# Fitting a helical minibinder to an LPS-assembly lipoprotein

This site posed a problem of mixed chemistry: a two-helix binder had to span a helix and neighbouring strands where hydrophobic side chains lay among charged groups and exposed backbone. Covering such a surface displaces water, which favors nonpolar contacts but leaves polar groups needing partners. The target was an LPS-assembly lipoprotein from Rhodobacterales.

Target sequence: MWWRRATEALVGWVKPNLRRATRWVAPALLLAACGFAPLYGPGGPGDTLHGQIEIAEPTTENEFEFVARVETRLGRAAAAPMRLDYTITTRSDGLAITADQETQRYNLIGEVRYQVTDTTTGNVLSTGQTNSFTSFSATGTTVATTTAERDARKRLMVILADQAVTHLLASAETFLP

Starting binder: REILREALEILAQQLQQNIELFQRFQEEMRENGLEDNEEDREAIERMREMIIQQLRQIIPLVEILRAA

The two are predicted to dock like this:
């Protein structure tokens, strides 16, 4: 009886404790996702969208990292029937600020707004938005902190790109011919 | 559909990493005795809200996979 309640608490995160539920949400989602399918293969990325979307040329390092990840997942395309345009914004919030007003950690927040258009007609086929965060430590040397920030920005762009790709794949049936 | 499933697994792993980061940050704050700092409490609340928001975005996508 007692052991089964603990097991169900692991699955039923919403009811007994919201703070505990936050702790266990990701494992539950992973288990649910795996329960629908066998282990994924090294497989073809984006079978329904592969090579179908030309991605706007990046002009900043953030955009370059975002585009590189999207193209890894969806393939590079030229003269594609669809085009992806995007706007990326980022900001940093200080975390773990000491009584002396020293910031020991930063929360790096990012948002991507995107739009898919038909390259022949110019019609908007899909729009969306993703957001996420990562963090880095500010307690090391100046070089270590700068490196940690750069790595965090790269990770954030990968996260945002993966979110965008997943949203596109989930909605593909609504805008593909 | 296998491609969407793989994409969702990646997102779930990324969310799990952010949840672990949040938990480690809370534990670090507790160990250092900073629990009364209002700015850190507000930052923690913002992180929690973002995690919940990310979860709310993923759950419907999982439901789409189950319905297929």
């Amino acid at each position: 009886m007692w052991w089964r309640r603990a097991t169900e608490a692991l699955v039923g995160w919403v009811k007994p404790n919201l703070r505990r539920a936050t702790r266990w949400v990701a494992p539950a989602l992973l288990l649910a996702a795996c329960g629908f399918a066998p282990l994924y293969g090294p497989g073809g990325p984006g079978d329904t969208l592969h090579g179908q979307i030309e991605i706007a040329e990046p002009t900043t390092e953030n955009e370059f990292e975002f585009v590189a990840r999207v193209e890894t997942r969806l393939g590079r395309a030229a003269a594609a029937p669809m085009r992806l345009d995007y706007t990326i914004t980022t900001r940093s919030d200080g975390l773990a600020i000491t009584a002396d007003q020293e910031t020991q950690r930063y929360n790096l927040i990012g948002e991507v707004r995107y739009q898919v258009t038909d390259t022949t007609t110019g019609n908007v086929l899909s729009t969306g938005q993703t957001n996420s965060f990562t963090s880095f430590s500010a307690t090391g040397t100046t070089v270590a902190t700068t490196t940690a920030e750069r790595d965090a920005r790269k990770r954030l762009m990968v996260i945002l790109a993966d979110q965008a790709v997943t949203h596109l794949l989930a909605s593909a049936e609504t805008f593909l011919p | 559909r296998e491609i969407l499933r793989e994409a969702l697994e990646i997102l779930a792993q990324q969310l799990q990493q952010n949840i672990e980061l949040f938990q480690r940050f809370q534990e670090e704050m507790r160990e250092n005795g900073l629990e009364d700092n209002e700015e850190d409490r507000e930052a923690i609340e913002r992180m929690r809200e973002m995690i919940i928001q990310q979860l709310r975005q993923i759950i419907p996508l999982v439901e789409i996979l189950r319905a297929a």

All structures and binding outcomes here were computed, and none was measured in an experiment. Each mutant was made from and compared with the reference, the best design up to that point, and only a predicted gain was carried forward. Residues belong to the binder unless identified as the target's.

## 1. L61→K

L61→K left predicted binding about the same. In helix 2, leucine had only grazed target T166, H167 and A170, whereas lysine lay against all three in a shifted pose. Closer contact here brought no evident advantage.

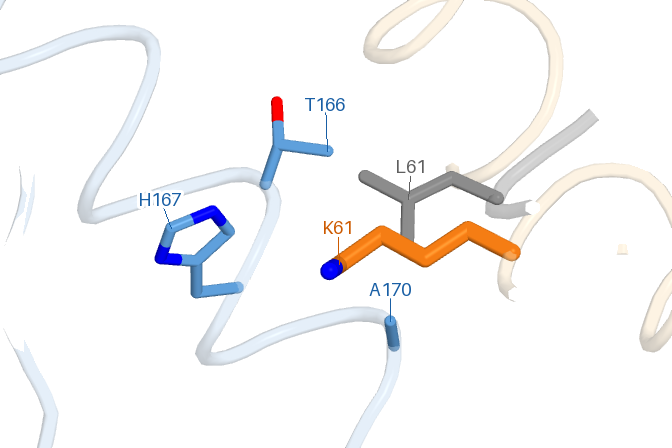
L61→K beside target T166, H167 and A170, with the old side chain gray, the new one orange and target residues blue. The close-ups each come from a single predicted structure, whose polar contacts are dashed; the text counts only contacts that most of the models share.

## 2. N18→W and A43→F

Together, N18→W and A43→F gave a predicted loss. N18 in helix 1 had hydrogen-bonded to the backbone of target F133, and A43 in helix 2 had rested on target L95. The mutant could not be placed reliably, so crowding by either aromatic ring was only a possible explanation.

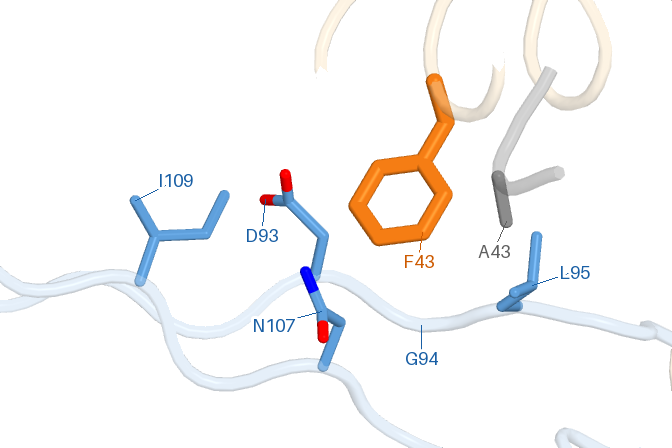
A43→F with target D93, G94, L95, N107 and I109.

## 3. I3→L

The prediction was essentially unchanged by I3→L. Early in helix 1, isoleucine had contacted target G46, D47 and L169, while its isomer merely brushed target D47 as the pose shifted. That packing appeared dispensable, or was compensated elsewhere.

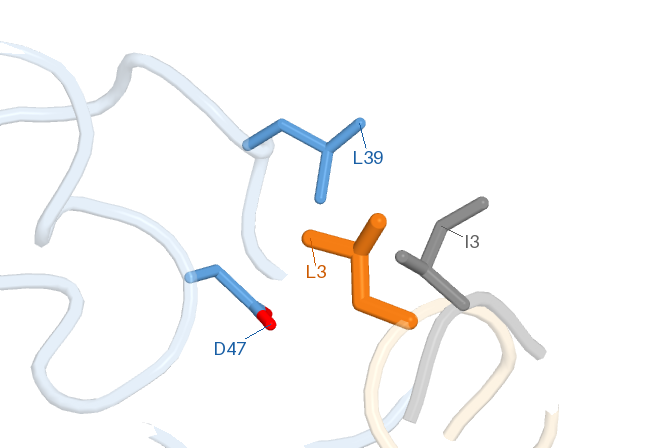
I3→L near target L39 and D47, with the old binder overlaid on the new pose.

## 4. E39→Q and D40→N

E39→Q with D40→N produced a predicted gain and became the reference. Both changes turned helix 2 acids into amides. E39 had scarcely reached target I97, but Q39 hydrogen-bonded to the backbone of target G94, while N40 preserved the bond to the backbone of target A96.

Amides can donate as well as accept hydrogen bonds, which may have suited this exposed backbone. The shifted pose also brought M29 onto target L95 and L34 onto target I97. Neither change could be credited alone.

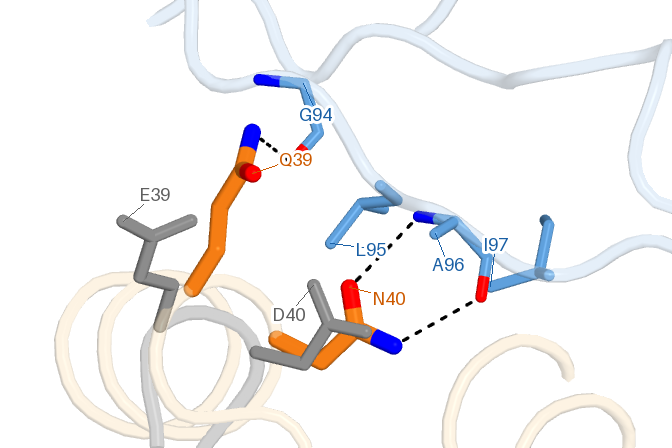
E39→Q and D40→N overlaid beside target G94, L95, A96 and I97.

## 5. A7→G

A7→G was neutral in the prediction. Alanine in helix 1 had sat against target T166, whereas glycine only skimmed target R73 and T166. Although glycine generally destabilizes helices, losing this methyl group carried no clear cost.

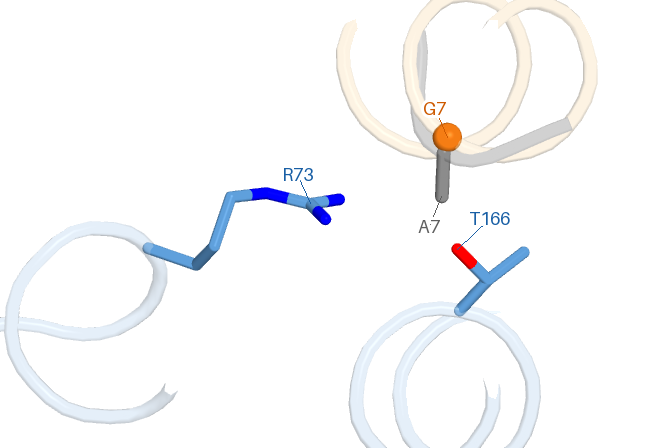
A7→G overlaid near target R73 and T166.

## 6. I10→F and F25→V

A predicted loss followed I10→F and F25→V, both in helix 1. F10 retained contact with target D162 and added target T166. F25 had covered target L95, R105 and S135, but valine hardly reached the first two.

Removing that broad ring may have been costly. However, the pose also shifted and Q14 lost its hydrogen bond to target D162, so the cause was not isolated.

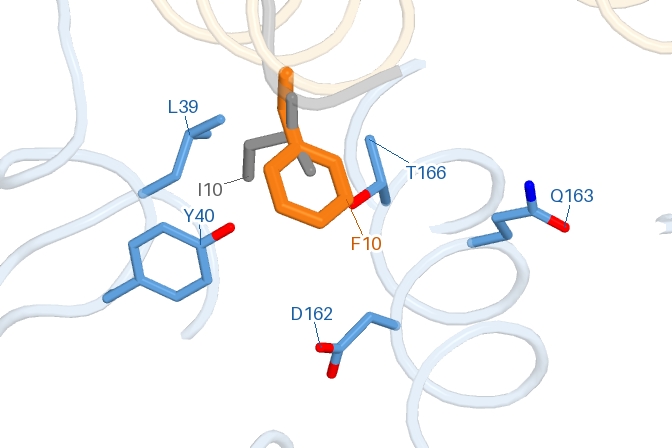
I10→F overlaid among target L39, Y40, D162, Q163 and T166.

## 7. Q14→D and E28→Q

Combining Q14→D and E28→Q in helix 1 led to a predicted loss. D14 still touched target I159 but lacked glutamine's hydrogen bond to target D162, and Q28 gave up a salt bridge with target R105. Either missing interaction could have mattered, as could repulsion between the new aspartate and target D162.

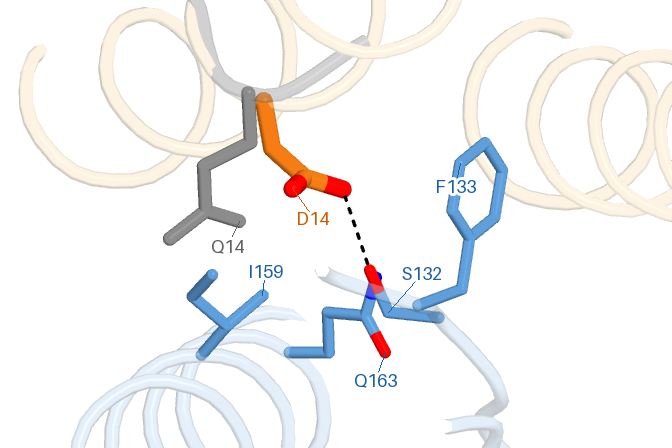
Q14→D overlaid near target S132, F133, I159 and Q163.

## 8. M50→I

M50→I yielded a predicted gain and was kept. Both side chains lay against target I109, N131, S132 and F133, so a change of partners did not explain the result. The less flexible isoleucine may have filled this patch from helix 2 with a smaller sacrifice of conformational freedom.

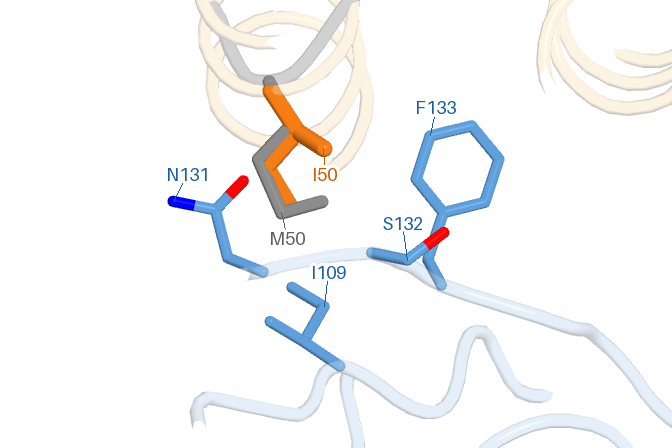
M50→I overlaid against target I109, N131, S132 and F133.

## 9. N32→A

With N32→A, predicted binding held roughly level. Asparagine at the end of helix 1 had hydrogen-bonded to the backbone of target I97, and alanine found no lasting partner. In this reference the bond seemed expendable, perhaps offset by new contact between L34 and target A96.

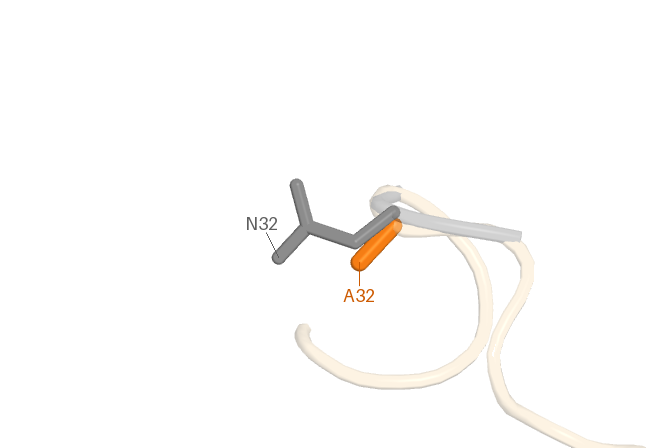
N32→A overlaid, with no target residue near enough to draw.

## 10. L11→F and R46→Y

The mutant carrying L11→F and R46→Y showed a predicted loss. In helix 1, L11 had contacted target D162, Q163 and T166, while phenylalanine retained only target Q163. In helix 2, tyrosine stayed against target R91 and I109 but could not replace arginine's salt bridge with target D93.

N18, N32 and Q39 also lost hydrogen bonds to the target backbone, suggesting that one or both rings disturbed the wider fit.

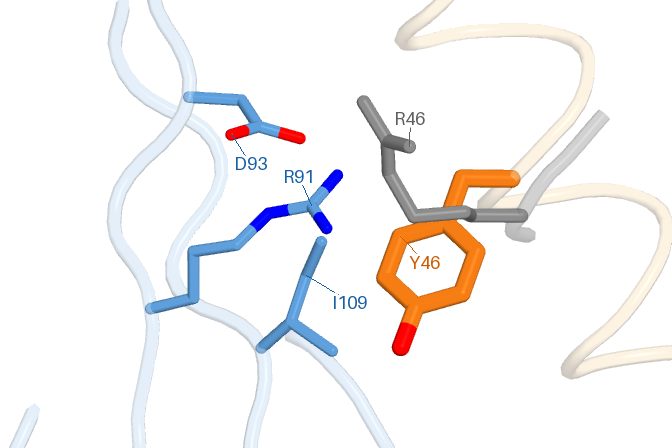
R46→Y beside target R91, D93 and I109.

## 11. R1→S

R1→S brought a predicted gain and joined the reference. Neither residue at the amino terminus made steady contact with the target, and N18 even lost its bond to the backbone of target F133. The contacts offered no explanation, though serine may have provided a better cap for helix 1.

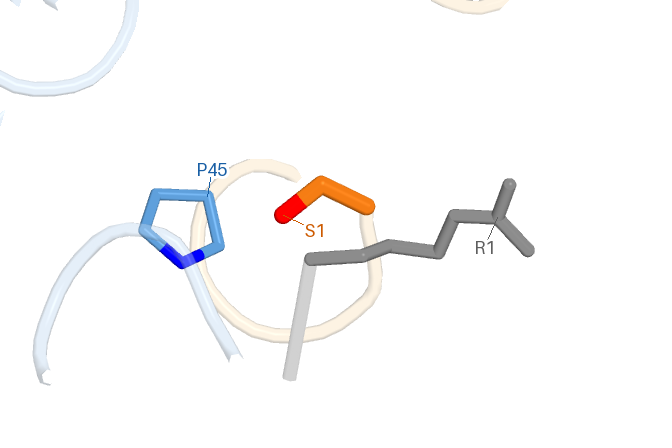
R1→S near target P45.

## 12. L11→V and Q54→N

Shortening two side chains through L11→V and Q54→N gave a predicted gain, and both were retained. Valine kept contact with target D162 and Q163 but released target T166. In helix 2, N54 maintained the bond to the backbone of target N131 and exchanged a bond to target S132 for another to target N131.

As the pose shifted, the A7 backbone bonded to target T166 and N18 regained its bond to the backbone of target F133. The shorter pair may have let the helices seat better, but their contributions were not separated.

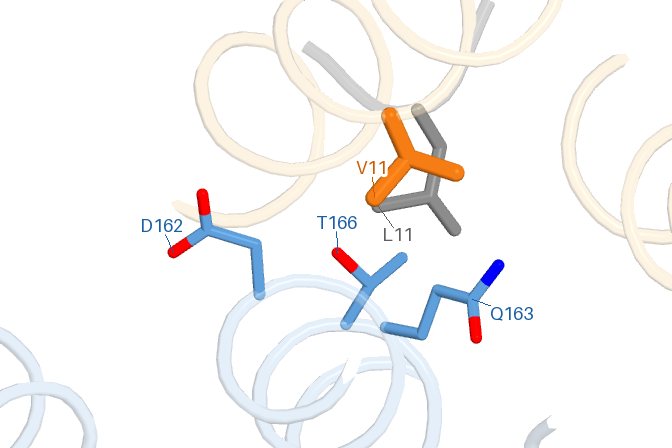
L11→V beside target D162, Q163 and T166.

## 13. N40→F and N54→G

N40→F plus N54→G resulted in a predicted loss. Phenylalanine lay on target L95 and A96 but forfeited the hydrogen bond to the latter's backbone, and glycine lost the bonds to target N131. The added nonpolar contact apparently did not make up for removing both amides, and glycine may also have loosened helix 2.

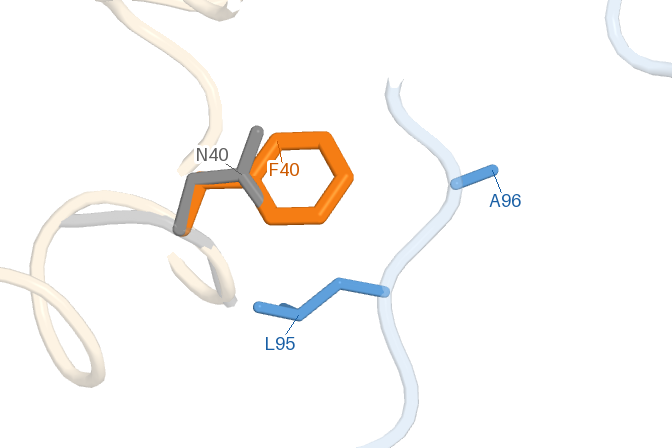
N40→F overlaid beside target L95 and A96.

## 14. A43→V and R46→E

Neither a predicted gain nor a loss emerged from A43→V with R46→E. Valine extended alanine's contact with target L95 to target D93 and N107. R46 had paired with target D93 while lying near the positive target R91, and glutamate reversed that arrangement. Each charge thus met one attraction and one repulsion, plausibly an even trade.

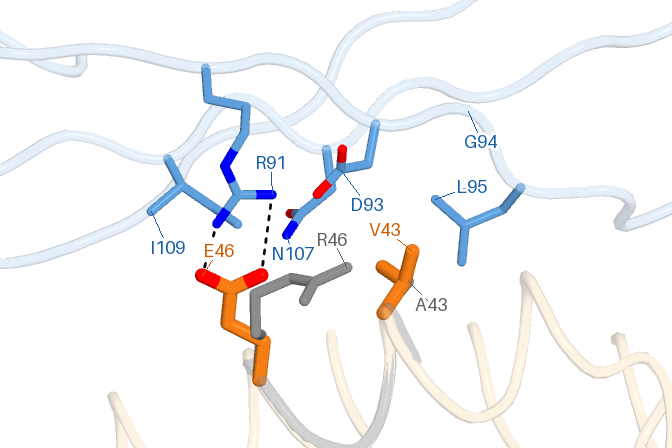
A43→V and R46→E overlaid among target R91, D93, L95, N107 and I109.

## 15. N18→Q and N54→K

For N18→Q with N54→K, the outcome was a predicted loss. Glutamine reproduced asparagine's contacts with target S132 and F133, but lysine left target N131 to bond with target S132 and Q163 in a shifted pose. This made position 54 the likelier cause, although it was not tested alone.

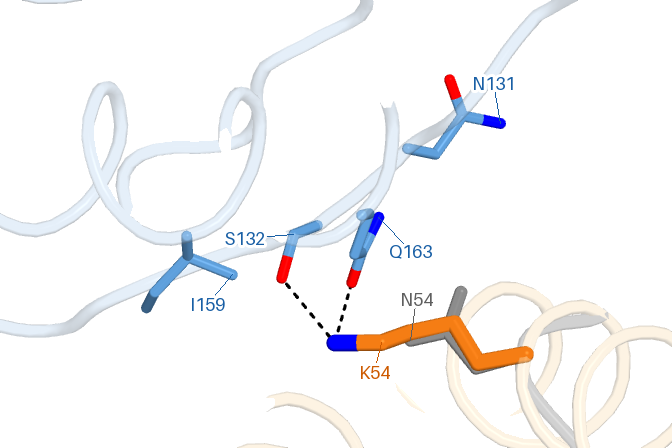
N54→K overlaid near target N131, S132, I159 and Q163.

## 16. Q14→I

On its own, Q14→I caused a predicted loss. Glutamine had rested on target I159 and hydrogen-bonded to target D162. Isoleucine only grazed target T166 and A170, with the binder in a different pose. Like aspartate earlier, it lacked a side-chain donor, suggesting that the bond helped position helix 1.

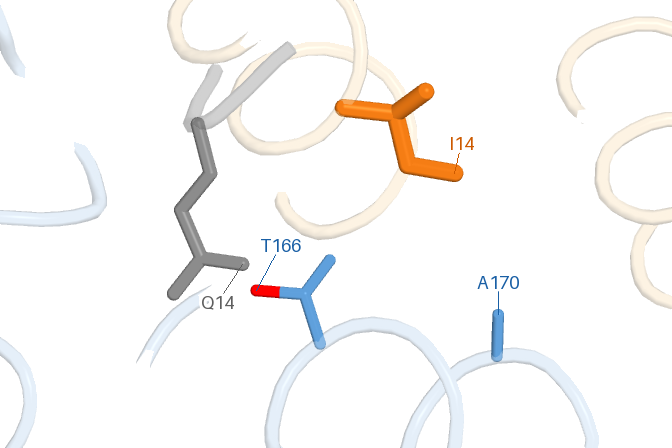
Q14→I overlaid near target T166 and A170.

## 17. L8→T and I51→M

A large predicted loss accompanied L8→T and I51→M. L8 in helix 1 had lain on target T166, and I51 in helix 2 on target F133. The binder adopted another pose, with threonine against target L29 and methionine against target L10 and F133. The original aliphatic pair may have supported the fit of the helices, but neither change could be singled out.

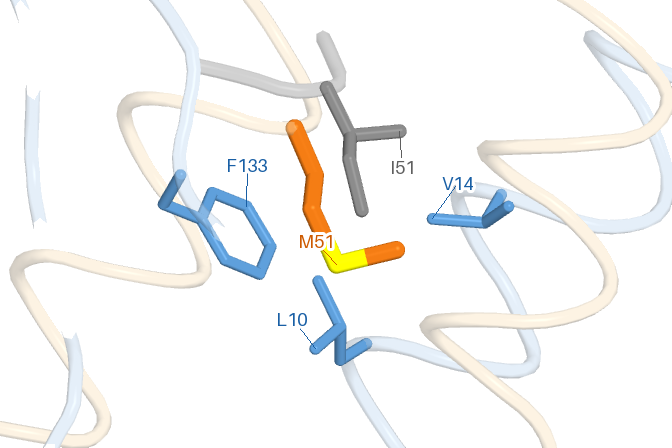
I51→M overlaid near target L10, V14 and F133.

## 18. N32→A

Made in the current reference, N32→A produced a large predicted loss. Here asparagine had bonded to the backbone of target I97 and also contacted target T98 and A99. Alanine lightly touched target A96 and R105 in a different pose.

The same change had been neutral in mutant 9, before positions 1, 11 and 54 were altered. The binder may have grown more dependent on this loop contact, a warning that tolerance in one sequence need not transfer to another.

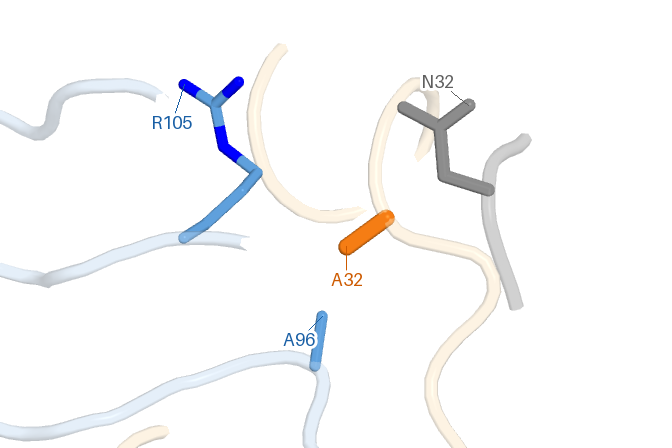
N32→A overlaid near target A96 and R105.

## What the predictions favored

The best design was mutant 12, a large predicted gain over the start, with a confidently modelled interface. It carried R1→S, L11→V, E39→Q, D40→N, M50→I and Q54→N.

Final binder: SEILREALEIVAQQLQQNIELFQRFQEEMRENGLEDNEQNREAIERMREIIIQNLRQIIPLVEILRAA

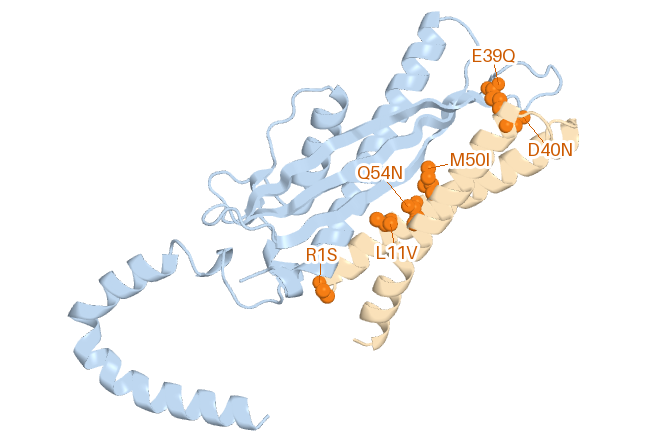
The final complex, with the target pale blue, the binder pale orange and side chains that differ from the start as orange spheres.

The predictions favored hydrophobic packing interspersed with neutral amides. Branched I50 and I51 covered target F133, aromatic F25 lay over target L95 and R105, and aliphatic L8 and V11 met the target helix. Among the amides, Q14 bonded to target D162, N18 and N54 to the target strand from N131 to F133, and N32, Q39 and N40 to the target backbone from G94 to I97. Away from the interface, serine was preferred to arginine at position 1.

Positions 3, 7 and 61 tolerated the changes tried. The predictions argued against removing the donor at 14 or, in the final sequence, the amide at 32. Less certainly, because these changes came in pairs, they discouraged new aromatic rings at 10, 11, 18, 40, 43 and 46, a smaller residue at 25, threonine at 8 with methionine at 51, and glycine or lysine in place of the short amide at 54.